Scientist: An exposed phenylalanine sits amid a hydrophobic stretch of our target, a glycosyltransferase family 2 protein from Aliarcobacter butzleri. How does the 71-residue minibinder meet it?

Target: MDINKKTNQPLITVLIPLYNAQEYIEETIESVIKQTYQNWEIIIIDDCSTDNSRDIIKKYEIQNSRIKLIKSELNFGGPARPRNIGIENAEGEYIAFLDADDVWDINKLEKQIKFLRENNIEFTSTDCILIDDKNKEIKLKFLSKIYNKFIKKKTICDVIKNNFILTSSVLVNKSLLKKFEEDKRYIAVEDFDMWLHILANTENIYKYQNEKLILYRVLENSVSNRKNILNQELKANLVLANFILKHEKYLSCYLYRQFFHIIIKQIRTIFK

Starting binder: MSDKEPSKEELEKEFEELIEFPKDFAKEKIEEMKKEGDEELEKRLKEFIEWLDKTILKKFKENLDIHFKRK

Co-folded model of the target and the binder:
């Protein structure tokens, strides 16, 4: 680690919540090691994995003092508690979240730090390339074009209309974070809750970085799988109900979201 | 990122722009379906365009009117 870069190259803590990711975790860790930005540490928080994930990570721990595995005593069943444990142990000024099955572009951290500096902000996220379980690009057709054209990604209202903030693409100043909500009804939407909190409490702190700096892996069994769209929509409405009761000025954005999603549902019915 | 409540006019303009894209896509598909002879899908696409203009846009504007008048 180059200590002299701390004044203009802050330490970034990469937080990886882990559960049964033996097939992907090595590639995920390697994508951090290969970053052009080198002032990082990795904290991996194991949620009681039952596969070989821990054995894979122990090899990295032995070889690299910047990589640390923390084991949970009890399975939580989602990333909120693992991420909270990671935040409590993080030494970095910035937190970069990374799911155990996603992959970063080699220039991601360097480009994001530069982007934060150029825009005088402390919270950013990027676009992605979708990949399957075999690293093959998944091409989204008409619906992807609709989302990309219609969500401007500029305001809190835009986030309410459709959550475009991909957790594995986030770089954020640790001081902006609260604890992720650990109520199990928030599993798969605890990140959305966090983003709305940050955006509502601090003006001019976030900007979308319109670059594809992550590979986002879509797995059939993931909690965020699009095949569970109704469950996802119900849980998003839980987050939004709590948020809007505290911030009633955004009710009009919620109305827009509801009409937008009705249109999307009808398109899916017609065009399968 | 701005925390200001968007105006009624801003939201209406954005929503009007939003619906134009699926309308244009549906119109393009209607021309394809005419060439292929798929009269059932052609009919559903025409109904979808009408639904966007006469039902969805109208109801969105009505809900916005209610919301902003309650201030």

Colleague: That is target F259, surrounded by binder F15, I56, K59, F60 and N63. The binder lays two helices along the site, and its N-terminal loop reaches toward target Y206. All structures and outcomes here are computed predictions, untested by experiment. Each trial is compared with the reference, the best design so far.

Scientist: Binder E5, in that loop, rests against target K249. Does E5K damage binding?

Colleague: It does; predicted binding suffers. K5 still touches K249, so repulsion between positive charges is a plausible cause. Binder D3 also loses its backbone hydrogen bond to K249.

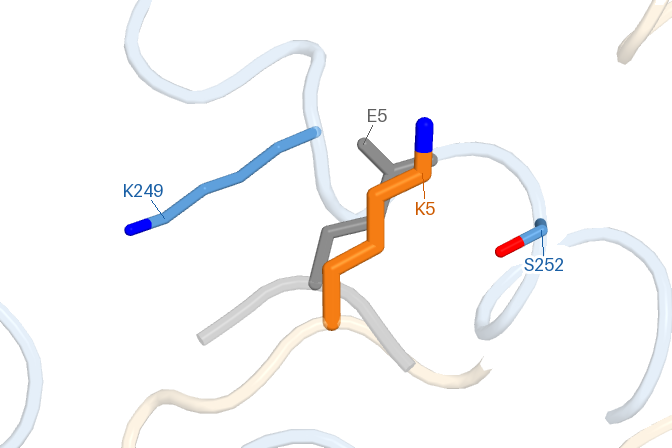
E5K beside target K249 and S252, with the old side chain gray, the new one orange and target residues blue. Dashes in these pictures mark polar contacts in a single prediction; some don't hold up in repeat predictions, and the text doesn't count them.

Scientist: In helix 2, binder L52 contacts target I263, and L64 grazes target S252. Do L52E and L64Y together tighten or loosen the complex?

Colleague: They loosen the modelled complex greatly, leaving no reliable placement for the binder. A charge against hydrophobic I263 is probably costly, though the bulkier tyrosine may contribute.

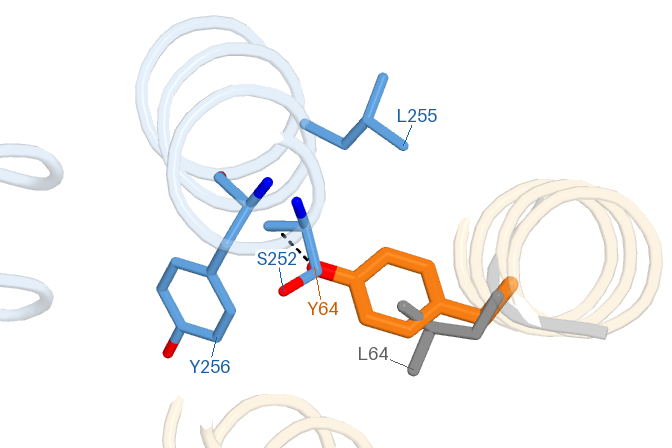
L64Y with target S252, L255 and Y256.

Scientist: Binder L11 in helix 1 touches target S252, while K59 in helix 2 lies against target F259. With L11E and K59W, is binding predicted to drop?

Colleague: Yes, it's predicted to drop. E11 forms a salt bridge with target K161 and W59 stays on F259, but binder N63 and F68 lose their contacts. The bridge may not repay the disturbed packing; neither mutation can be blamed alone.

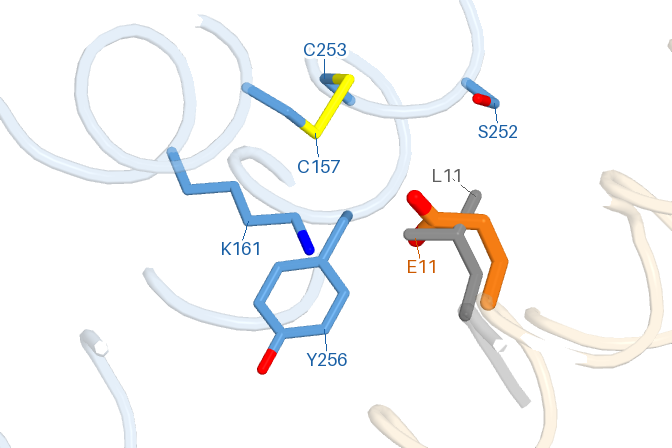
L11E with target C157, K161, S252, C253 and Y256.

Scientist: Take binder L11 again, by target S252, along with F25, which meets target F142 and F271 from helix 1. Is binding preserved, improved or reduced following L11N and F25Q?

Colleague: Sharply reduced in the prediction, with no trustworthy arrangement to inspect. Both mutations trade hydrophobic side chains for amides, and glutamine probably replaces an aromatic ring poorly beside the target's phenylalanines.

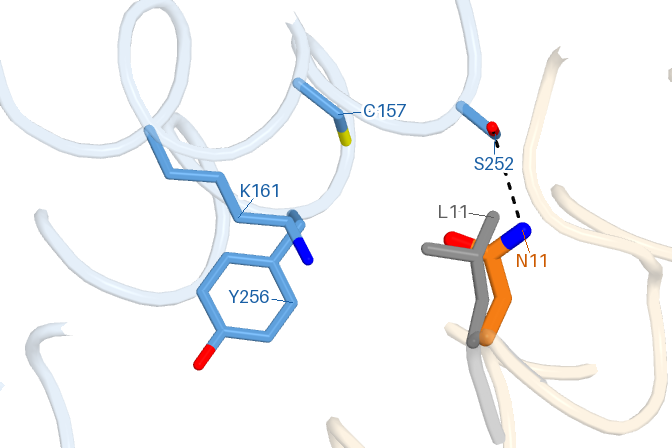
L11N with target C157, K161, S252 and Y256.

Scientist: Binder D3 forms a salt bridge with target K249 and backbone hydrogen bonds with K249 and Y250, but sits against like-charged E203. In helix 2, I56 covers target F259 and I263. Is D3P with I56E an improvement over the reference?

Colleague: No, it's a predicted step backward. P3 keeps the E203 and Y250 contacts but loses K249, while E56 keeps F259 and loses I263. The missing salt bridge and the charge on a hydrophobic surface could each matter.

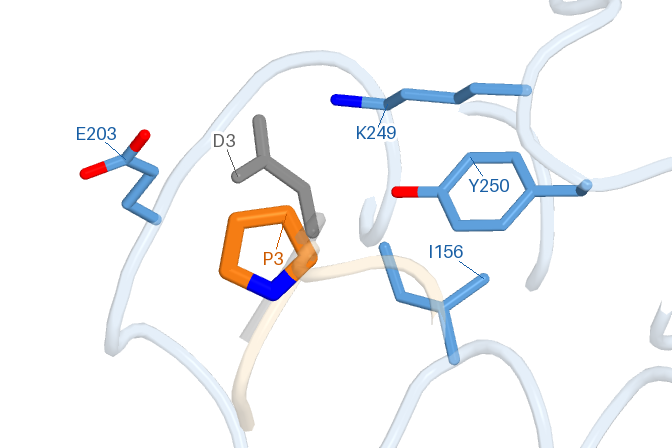
D3P with target I156, E203, K249 and Y250.

Scientist: Binder D3 and E5 both contact target K249. Does a variant with D3Q and E5W hold on more tightly?

Colleague: Seemingly not; its predicted grip loosens. Q3 hydrogen-bonds to the backbone of target L199 and A200, and W5 lies against K249, but the salt bridge is gone. Removing both acids near that lysine may outweigh the new bonds.

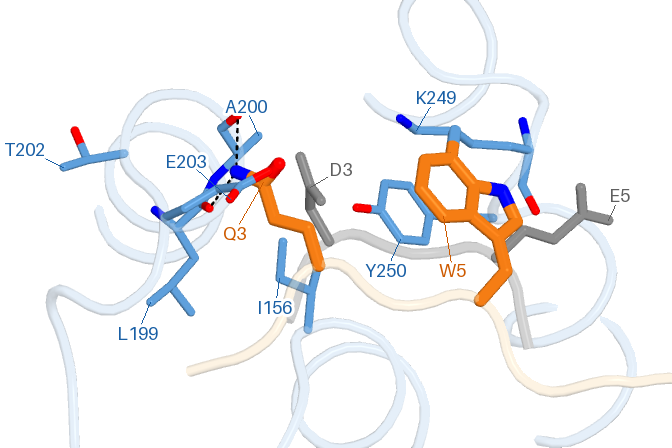
D3Q and E5W with target I156, L199, A200, T202, E203, K249 and Y250.

Scientist: Binder N63 touches target F259 from helix 2. Does N63Q harm binding?

Colleague: It doesn't; computed binding is stable. Q63 also touches F259, so the longer amide seems to do the same job. The starting design remains the reference.

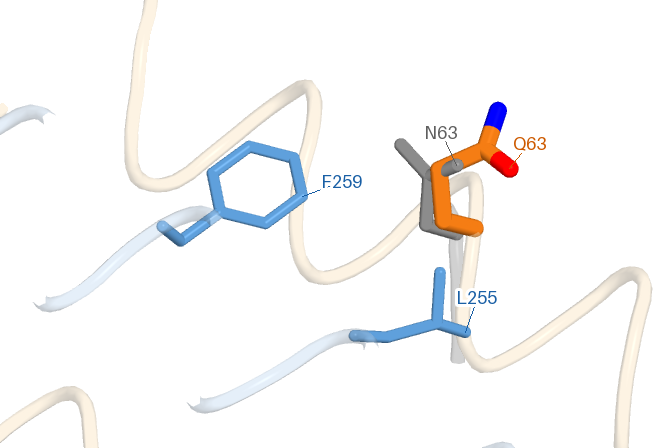
N63Q with target L255 and F259.

Scientist: Binder D3 sits by target E203 and K249, and H67, late in helix 2, contacts target L251 and S252. Do D3N and H67Y tighten or loosen the modelled complex?

Colleague: They tighten it in the prediction, and both enter the reference. Y67 keeps the histidine's contacts and hydrogen-bonds to the backbone of target E248 and K249. N3 gives up the salt bridge but bonds to the backbone of target A200, while binder M1 and S2 gain backbone bonds to the target.

Relieving repulsion with E203 may help, yet the D3P and D3Q variants also removed that charge and fared worse. Each had a second mutation, so the credit here cannot be divided.

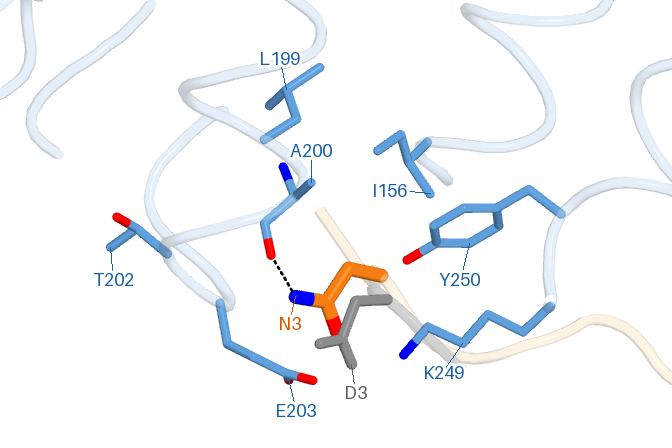
D3N with target I156, L199, A200, T202, E203, K249 and Y250.

Scientist: In helix 1, binder F15 nestles against target Y256, F259 and I263, and F25 against target F142. Suppose F15W and F25Q are introduced. Is binding expected to fall?

Colleague: Yes, it's expected to fall steeply, and the binder's position becomes uncertain. Tryptophan may crowd its site. F25Q now appears in two large setbacks, which casts suspicion on it without isolating it.

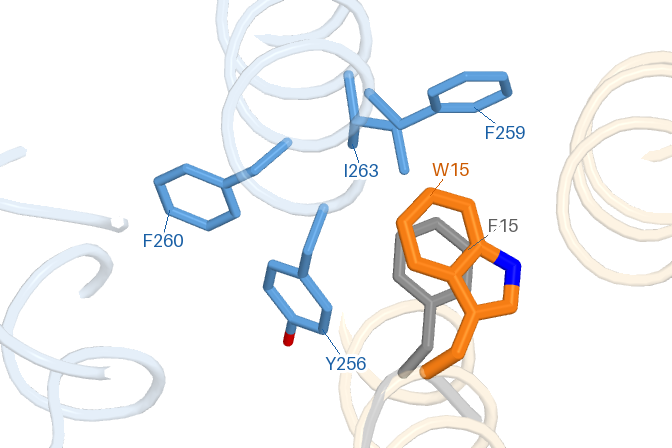
F15W with target Y256, F259, F260 and I263.

Scientist: Binder E36 in helix 1 has no consistent contact with the target. Does E36K preserve, improve or reduce binding?

Colleague: Predicted binding is preserved. K36 makes no lasting contact either, which probably explains why reversing the charge matters little. The mutation isn't carried forward.

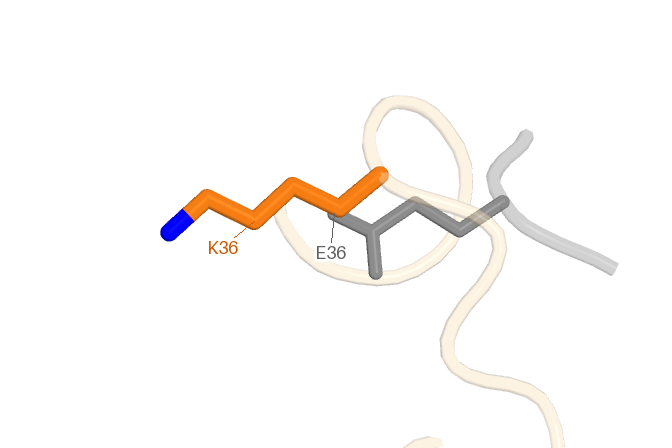
E36K, with no target residue near enough to draw.

Scientist: Binder E14 in helix 1 forms a salt bridge with target K161, contacts Y256 and lies near acidic D158. Does E14Q improve on the reference?

Colleague: No, it's predicted to be on par, so E14 stays. Q14 hydrogen-bonds to K161 and keeps the Y256 contacts. Losing attraction to K161 may be balanced by losing repulsion from D158.

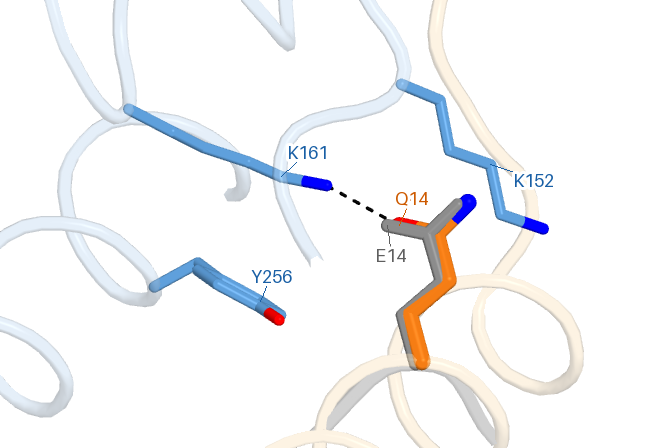
E14Q with target K152, K161 and Y256.

Scientist: Along helix 2, binder I56 meets target F259 and I263, and F68 meets target S252. Do I56W and F68M give a firmer hold?

Colleague: Seemingly not; the modelled grip is far looser, and no dependable pose emerges. Tryptophan may be too large for the space isoleucine fills, although losing the F68 ring could also hurt.

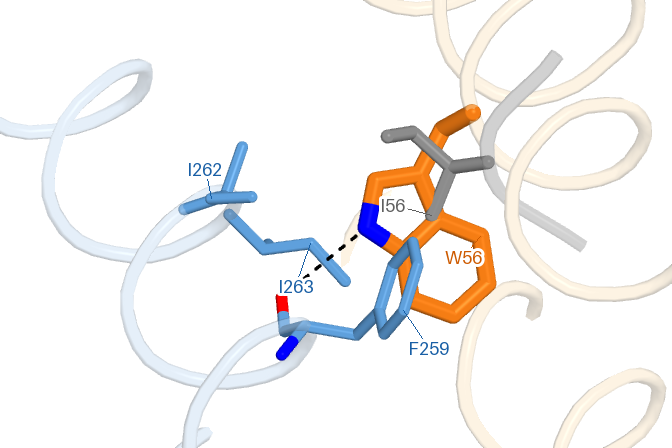
I56W with target F259, I262 and I263.

Scientist: In the binder's loop, N3 bonds to target A200 and Y250 and touches E203, while P6 rests on target C157 and C253. Do N3P and P6K damage binding?

Colleague: They do; predicted binding weakens. Neither new residue holds a steady contact, and binder M1 slips from target K154, T155 and V159. Proline restricts the backbone, so moving it within the loop may disrupt the fit.

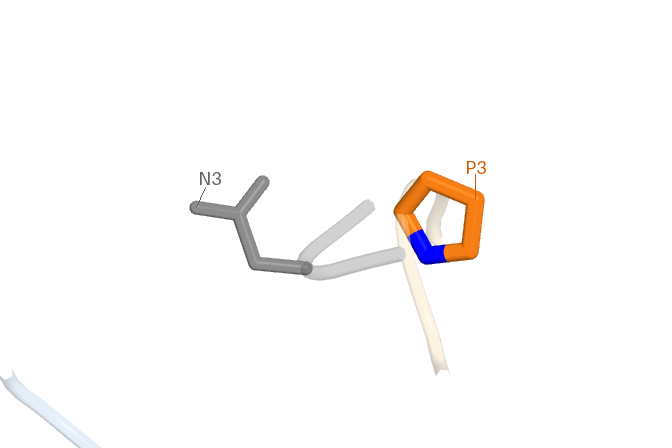
N3P, with the old binder laid onto the new pose and no target residue near enough to draw.

Scientist: Binder M1 tucks among target K154, T155, I156, V159, L199 and Y206, with backbone bonds to N204 and Y206. Does M1S tighten or loosen the complex?

Colleague: Neither; modelled binding is about unchanged, and M1 stays. S1 only brushes target E203 and N204. New hydrogen bonds from binder S2 and N3 to the backbone of target N204 and L199 may compensate for the lost packing.

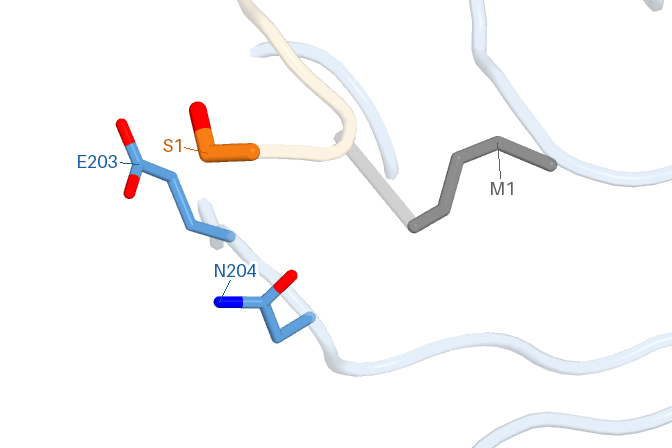
M1S with target E203 and N204, the old binder laid onto the new pose.

Scientist: Binder P22, within helix 1, contacts target I267. Assume P22L is introduced. Is binding predicted to drop?

Colleague: No, it's predicted to rise greatly, and L22 joins the reference. The contacts don't explain this: L22 only skims target I146, I263 and I267, and binder E14, L18 and F21 lose some interactions. Proline lacks the backbone hydrogen that helical bonding needs, so leucine may steady the helix while suiting its hydrophobic surroundings.

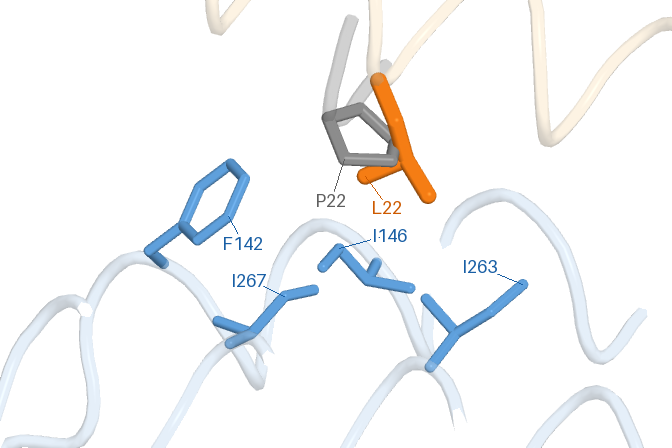
P22L with target F142, I146, I263 and I267.

Scientist: Which design comes out best overall?

Colleague: The one carrying D3N, P22L and H67Y. It is predicted to bind far better than the start, with a confidently modelled interface.

Final binder: MSNKEPSKEELEKEFEELIEFLKDFAKEKIEEMKKEGDEELEKRLKEFIEWLDKTILKKFKENLDIYFKRK

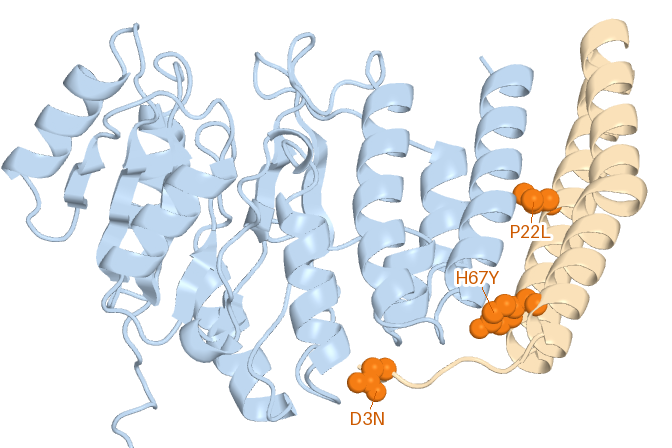
The final complex, with the target pale blue, the binder pale orange and side chains that differ from the start as orange spheres.

Scientist: So what does this target want from a binder?

Colleague: The predictions favor a broad hydrophobic face on regular helices. Binder F15, F48, W51, L52, I56 and F60 cover the target helix running through Y256, F259, I263 and I267, while L18, F21 and F25 meet target F142, F150, F260 and F271. Leucine in place of proline at binder position 22 is the only gain traced to a single mutation.

At the edges, the predictions favor binder N3 and Y67 together, neutral side chains that reach the target's backbone. Binder positions 1, 14, 36 and 63 tolerate the mutations tried. Lysine at position 5 is best avoided. Judging from paired mutations, so are moving the loop's proline, putting polar or charged side chains at 11, 25, 52 or 56, and fitting tryptophan into 15 or 56.